Client: The target is bacterial L-fuculose-1-phosphate aldolase: MSEMALRAEIVAVAQAIDKAGFCPSKSGNVSARFEGGLLITPSGLPYAQTKPEDLIHLSQDGTILSGARKPSSEWPFHVEIYKARPDAQAIVHTHSPRATALSSARRGIPAFHYMIALCGGADVRCAEYATFGTPELALNAVKALEGRKAVLLANHGVIALGQTLAGAHTIVAEVENLAGQYLDLLASGLEPAILDEAEMARVSAKFAGYGKVG

The starting minibinder is: KMTAWDLYMQFKKRYEKAGGTKSDLEVARAFDAFVEEYRANGSGDSASMAELFGMSEEEFADAFDDFLAQ

Computed backbone of the complex, before any changes:
């Protein structure tokens, strides 16, 4: 994929998550690996006005290599995740309503539905709280992402990883859907029937055979 | 040294000046398809690219050939 297509796809995903209502108050950010570092969305620019040339190229250490705008204030966890996860080519971060509500209870999402396996394991963990934009938040996210493709951030939002931008986008959208379903079960007082780890391993193997997990 | 991104941005500037309305992804993918065809076959549809970017075929071909020769 060329630089121009990659930049355009980052912007397209950023605009799609914004149109879906996942980025209230200009929250959220999108990145992908690029030439020894990453391309990331800028800070404070409305998504509808964001262009491919507005992206910032950061080195693997977070140094600005090119770009006229200020990178997302949350660039530290993008950098740390790429360092820890060679399998991640794209990162999508949102403040989508249902997942964020659940994160504010500092709760993960258990295997109440087999589609949890799209998130890389038998649950979606909630990372420990830390102030946005800090190295501490980045390390908490990396820890909670171990063996996973998605994580909730306590009192904050969601991170999803993918082998592609489309894959990370699919996972972050499914996390929001699953969080909403789980919250509905909790609000109803019904006891969720949790799938065990053996069944979730079988489901994960089936998804890997399909090549559909991003 | 000019990158493919730098060249694309020069063409995109002409596209915007000409009043182009396609999405950034559509334009980027059209240019990618041209570059891929050119790398595979030694030639591509320069006329379609020139029309897309709102420039003459000679202007497009000259700029693209200069980029390749660097």
């Amino acid at each position: 994929m060329s630089e121009m297509a990659l930049r355009a796809e980052i912007v397209a995903v950023a605009q799609a998550i914004d149109k879906a209502g996942f980025c209230p108050s200009k929250s959220g950010n999108v990145s992908a690996r690029f030439e020894g570092g990453l391309l990331i969305t800028p800070s404070g620019l409305p998504y509808a006005q964001t262009k491919p040339e507005d992206l910032i190229h950061l080195s693997q250490d977070g140094t600005i290599l090119s770009g006229a705008r200020k990178p997302s204030s949350e660039w530290p966890f993008h950098v740390e995740i790429y360092k820890a996860r060679p399998d991640a080519q794209a990162i999508v971060h949102t403040h989508s309503p249902r997942a964020t509500a659940l994160s504010s209870a500092r709760r993960g999402i258990p295997a109440f539905h087999y589609m949890i396996a799209l998130c890389g394991g038998a649950d979606v963990r909630c990372a420990e709280y830390a102030t946005f934009g800090t190295p501490e938040l980045a390390l908490n996210a990396v820890k909670a992402l171990e063996g996973r493709k998605a994580v909730l951030l306590a009192n904050h939002g969601v991170i999803a990883l993918g082998q592609t931008l489309a894959g990370a986008h699919t996972i972050v959208a499914e996390v929001e859907n699953l969080a909403g379903q789980y919250l509905d079960l909790l609000a109803s007082g019904l006891e969720p029937a949790i799938l065990d780890e053996a069944e979730m391993a079988r489901v994960s193997a089936k998804f890997a055979g399909y090549g559909k997990v991003g | 040294k000019m990158t493919a991104w730098d060249l694309y941005m020069q063409f995109k500037k002409r596209y915007e000046k000409a009043g182009g309305t396609k999405s950034d992804l559509e334009v980027a993918r059209a240019f990618d398809a041209f570059v891929e065809e050119y790398r595979a076959n030694g030639s591509g549809d320069s006329a379609s690219m020139a029309e897309l970017f709102g420039m003459s075929e000679e202007e497009f071909a000259d700029a693209f050939d200069d980029f390749l020769a660097q």

Consultant: All structures and outcomes here reflect how a computer model sees the interface, and none is a laboratory measurement.

Client: The first trial is Y8I. Tyr8, in the binder's first helix, rests against the target's Met4. What happens?

Consultant: Predicted affinity falls sharply, and the binder has no reliable placement on the target. Isoleucine is hydrophobic, but its short, branched shape probably cannot replace a broad ring against the methionine.

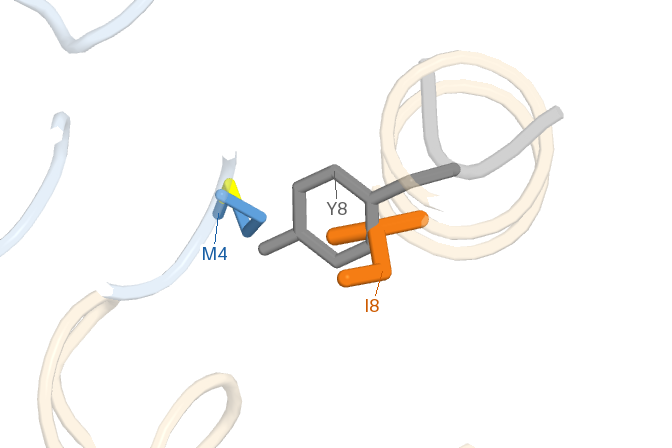
Y8I beside target Met4, with the old side chain in gray, the new one in orange and target residues in blue. The close-ups each come from a single predicted structure, whose polar contacts are dashed; only those that persist from model to model count as bonds in the text.

Client: What about Y8M, giving that Met4 contact to a flexible chain?

Consultant: It is a predicted loss, though a milder one, and the binding mode is again uncertain. Methionine may adapt better than isoleucine while still lacking tyrosine's shape and polar tip.

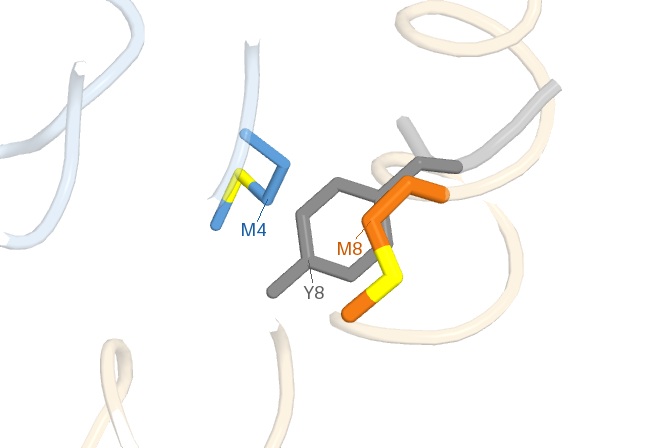
Y8M next to target Met4.

Client: And Y8L, with leucine replacing the ring against Met4?

Consultant: That is expected to reduce affinity greatly, with no dependable docking. Hydrophobicity alone seems insufficient here, so the working design keeps Tyr8.

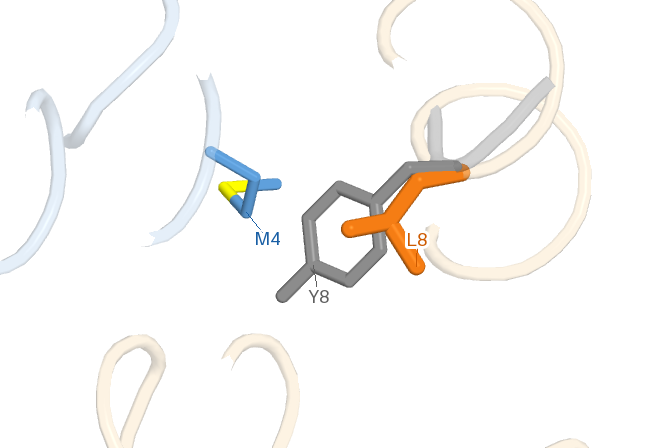
Y8L alongside target Met4.

Client: Ala4, also in the first helix, only grazes the target's Met4. How does A4R do?

Consultant: It is predicted to diminish binding, and the complex becomes uncertain. A long, charged side chain is probably a poor partner for nonpolar methionine.

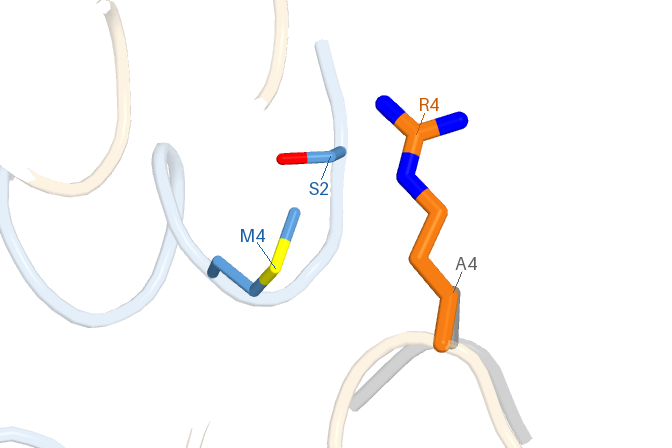
A4R with target Ser2 and Met4.

Client: In the binder's second helix, Leu25 lies against the target's Ala8 and Glu9. What does L25A do?

Consultant: Predicted affinity falls, and no clear arrangement emerges. Trimming leucine to a methyl group likely removes useful nonpolar cover from the target's helix.

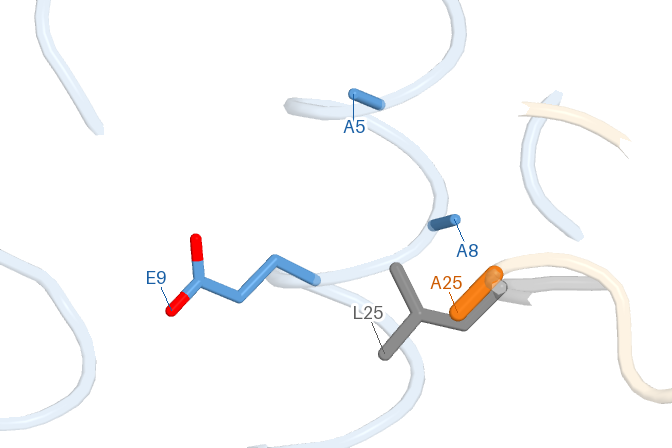
L25A with target Ala5, Ala8 and Glu9.

Client: Back at Ala4 and its glancing touch on target Met4, what about A4L?

Consultant: This swap is predicted to boost binding and enters the working design. Leu4 sits firmly against the methionine, apparently filling space that alanine left empty.

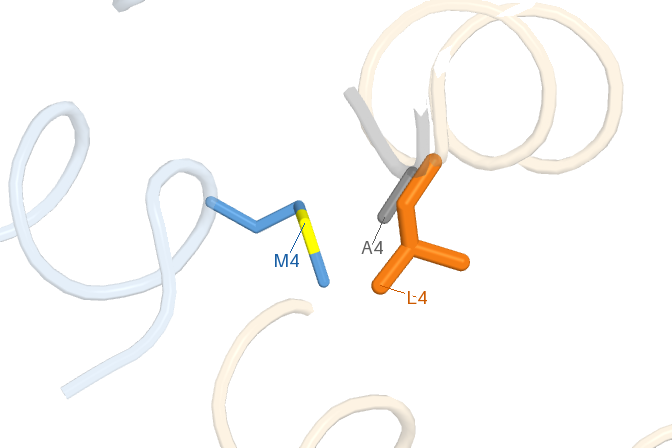
A4L beside target Met4.

Client: Next is L25R, where leucine meets the target's Ala8 and Glu9.

Consultant: The result is a large predicted loss, with no trustworthy placement. Arginine could in principle pair with Glu9, but giving up leucine's nonpolar fit probably costs more.

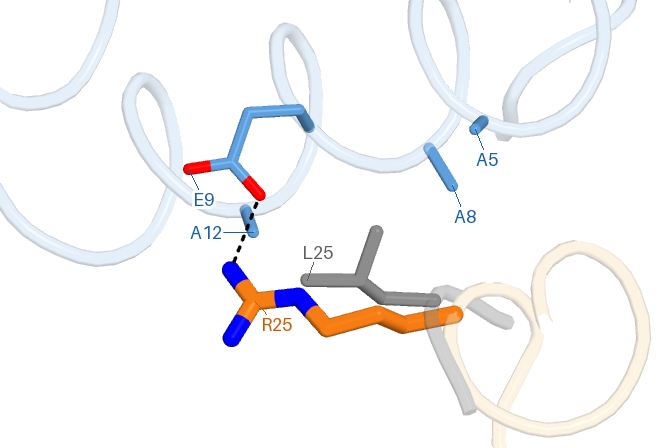
L25R with target Ala5, Ala8, Glu9 and Ala12.

Client: The binder's Leu4 now leans on target Met4. How does L4V compare?

Consultant: It is expected to reduce affinity. Valine still contacts Met4, but it is shorter and less comfortable in a helix, and either could explain the difference.

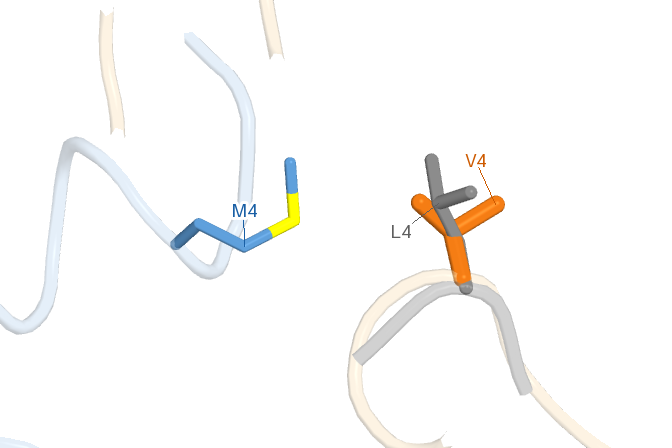
L4V next to target Met4.

Client: And L4W, putting a larger side chain at that Met4 contact?

Consultant: Predicted affinity falls steeply, and the docking is unresolved. Tryptophan may be too bulky, which suggests a medium-sized hydrophobic residue fits best. Leu4 stays.

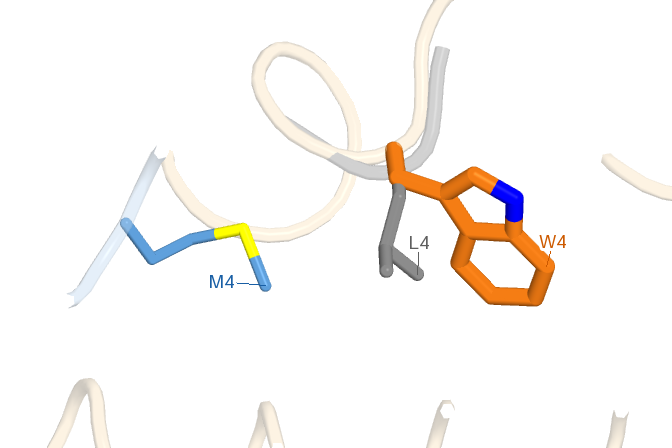
L4W alongside target Met4.

Client: Ala28, in the second helix, also sits against the target's Met4. What comes of A28E?

Consultant: It is predicted to diminish binding severely, leaving no credible complex. Alanine probably occupies a tight spot, where glutamate would add bulk and bury a charge.

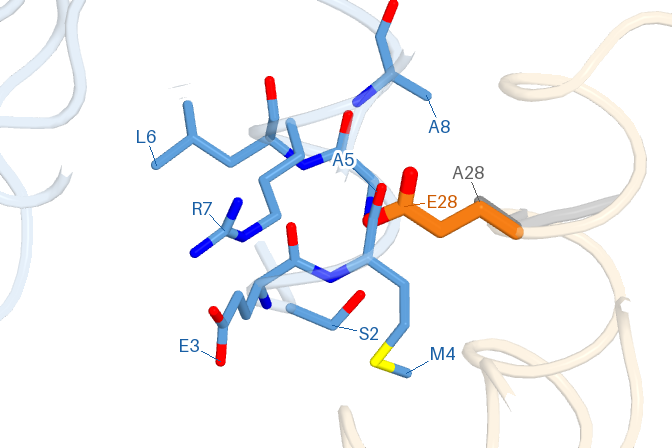
A28E laid onto the earlier design's pose, with target Ser2 through Ala8.

Client: What about the neutral counterpart, A28Q, where alanine meets Met4?

Consultant: That is another large predicted loss, again without a settled position. Since removing the charge does not help, size looks the likelier problem.

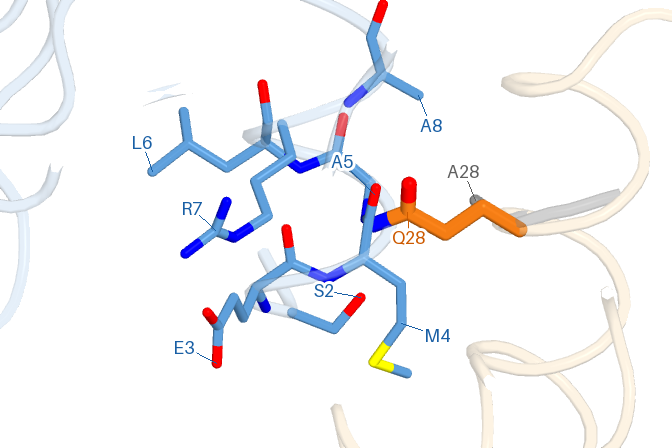
A28Q overlaid on the earlier design's pose, with target Ser2 through Ala8.

Client: And A28F, trading alanine's Met4 contact for an aromatic ring?

Consultant: It is expected to reduce affinity greatly, and the placement stays uncertain. Charged, polar and hydrophobic replacements all fare alike, so there is probably little room between the helices. The working design retains Ala28.

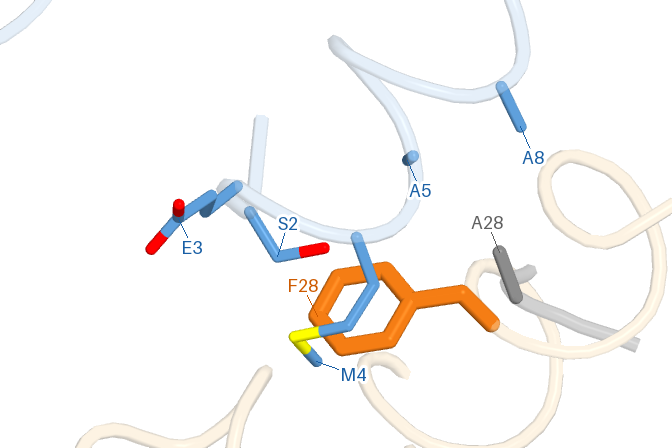
A28F superimposed on the earlier design's pose, with target Ser2, Glu3, Met4, Ala5 and Ala8.

Client: Y8F removes only the hydroxyl from the binder's tyrosine against Met4. What is the outcome?

Consultant: Predicted affinity falls a long way, with no reliable binding mode. The hydroxyl seems to matter as well as the ring, though the contacts do not explain why, since Tyr8 shows no hydrogen bond to the target.

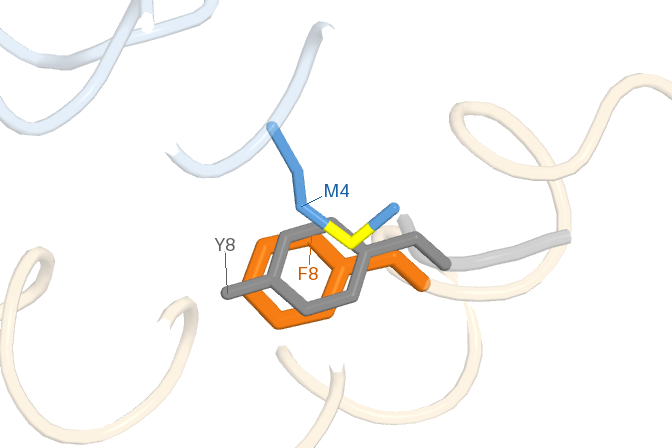
Y8F beside target Met4.

Client: Asp24, in the second helix, touches the target's Pro52. How does D24Y fare?

Consultant: It brings a predicted gain and joins the working design. Tyr24 keeps the Pro52 contact and reaches the target's Ala8, Val11 and Lys51, while the binder's Lys12 gains a salt bridge to target Glu53. The ring spans a largely nonpolar patch between helix and loop, which likely suits it better than a short acid.

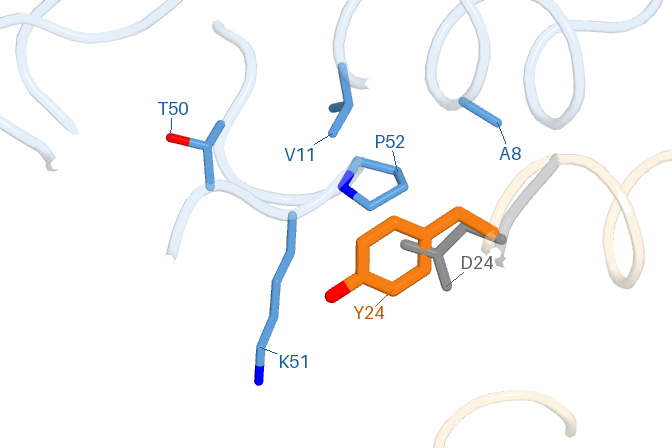
D24Y with target Ala8, Val11, Thr50, Lys51 and Pro52.

Client: With Tyr24 present, the binder's Leu25 lies on target Ala5 and Ala8. What does L25R do now?

Consultant: It is predicted to diminish binding, though less severely than before. Arg25 does form a salt bridge with target Glu9, but that apparently cannot repay the lost packing over the alanines. Leu25 remains.

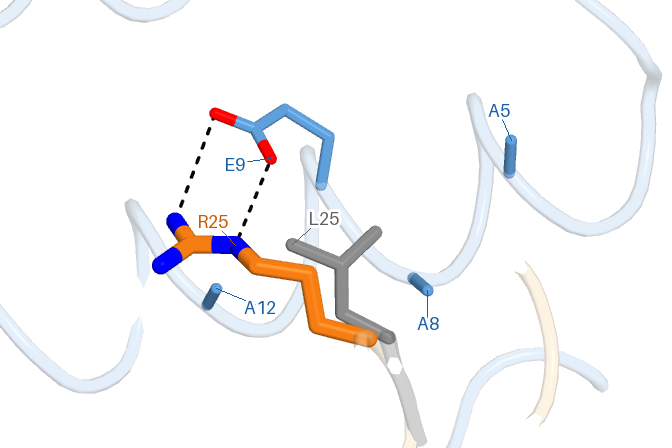
L25R in the Tyr24 design, with target Ala5, Ala8, Glu9 and Ala12.

Client: Met9, in the binder's first helix, rests on the target's Glu53. What about M9K?

Consultant: Predicted affinity falls. Despite its opposite charge, lysine merely brushes Glu53, and Tyr24 loses its contact with target Val11. Methionine's snug fit seems worth more than an unpaired positive charge, so Met9 stays.

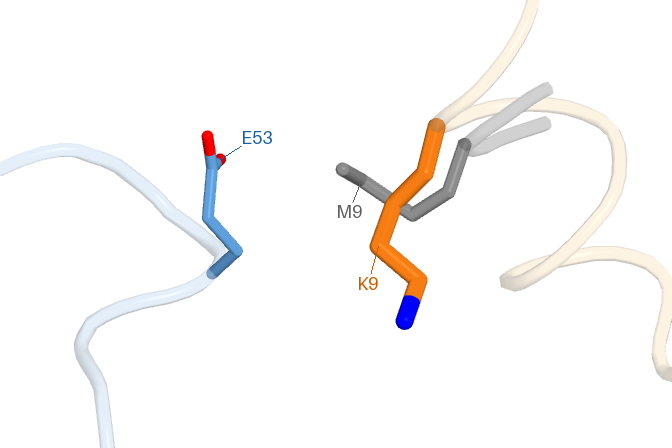
M9K next to target Glu53.

Client: Further along that helix, Lys12 contacts the target's Pro52 and forms the salt bridge with Glu53. How does K12M turn out?

Consultant: It is expected to enhance affinity, so the working design takes it. Met12 makes no lasting contact with the target, but the binder's Glu16 gains a salt bridge to target Lys51. Perhaps removing the nearby lysine frees Glu16 for that pairing, although trading one bridge for another does not fully explain the gain.

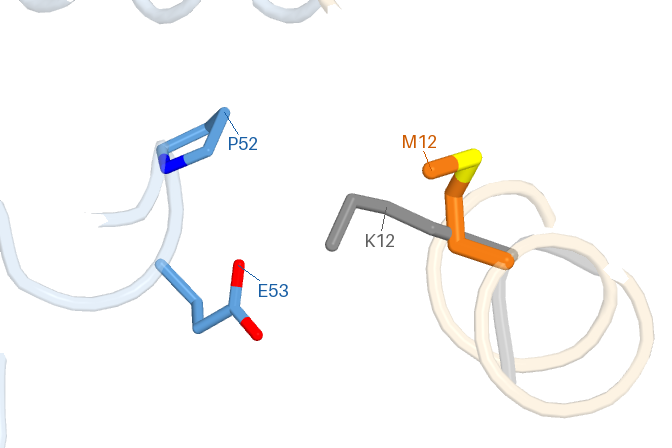
K12M with target Pro52 and Glu53.

Client: Trp5, in the first helix, touches the target's Glu3, Met4, Arg7, Pro52 and Glu53. What happens with W5Y?

Consultant: It is a large predicted loss, and Trp5 is kept. Tyrosine holds on to Glu3, Met4 and Arg7 but loses Pro52 and Glu53, while the binder's Leu25 picks up target Glu9. Tryptophan's larger ring system is probably needed to reach both sides of this site.

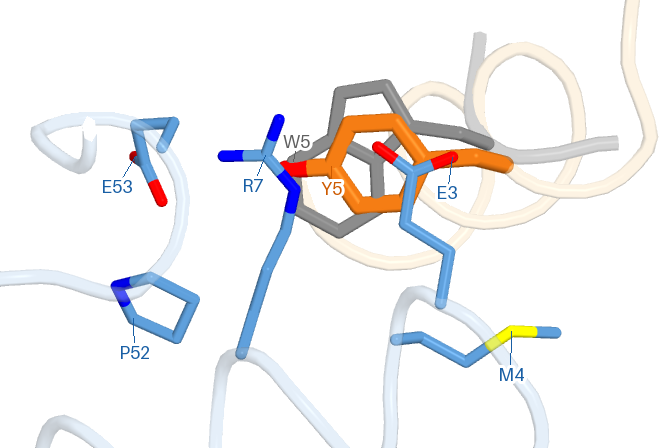
W5Y with target Glu3, Met4, Arg7, Pro52 and Glu53.

Client: Which design comes out best overall?

Consultant: The one combining A4L, D24Y and K12M, with far higher predicted affinity than the start and a confidently modelled interface: KMTLWDLYMQFMKRYEKAGGTKSYLEVARAFDAFVEEYRANGSGDSASMAELFGMSEEEFADAFDDFLAQ

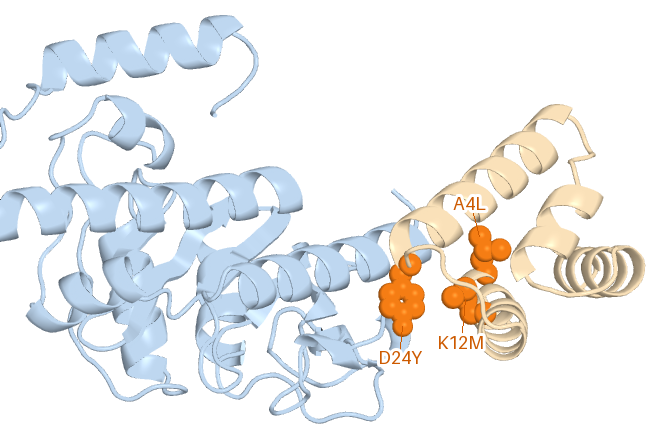
The whole final complex, with the target in pale blue, the binder in pale orange and the side chains that differ from the start as orange spheres.

Client: So what does this target want from a binder?

Consultant: The predictions favor enclosing the target's Met4 with the binder's Leu4, Trp5, Tyr8, Ala28 and Phe31. Position 4 suits a medium hydrophobic side chain, 5 a large aromatic, 8 tyrosine specifically, and 28 a very small residue. Phe31 is untested, as is Asp32, which hydrogen-bonds to target Ser2.

Beyond that, they favor Leu25 over the target's Ala5 and Ala8, Met9 against Glu53, and Tyr24 reaching from Ala8 and Val11 to Lys51 and Pro52. Methionine is preferred to lysine at binder position 12, with Glu16 pairing with target Lys51, although it remains near the like-charged Glu53.

They argue against enlarging Ala28, replacing Tyr8, shrinking Trp5 or Leu25, putting arginine or tryptophan at position 4, and trading nonpolar packing at positions 9 or 25 for a positive charge, even with a target glutamate close by.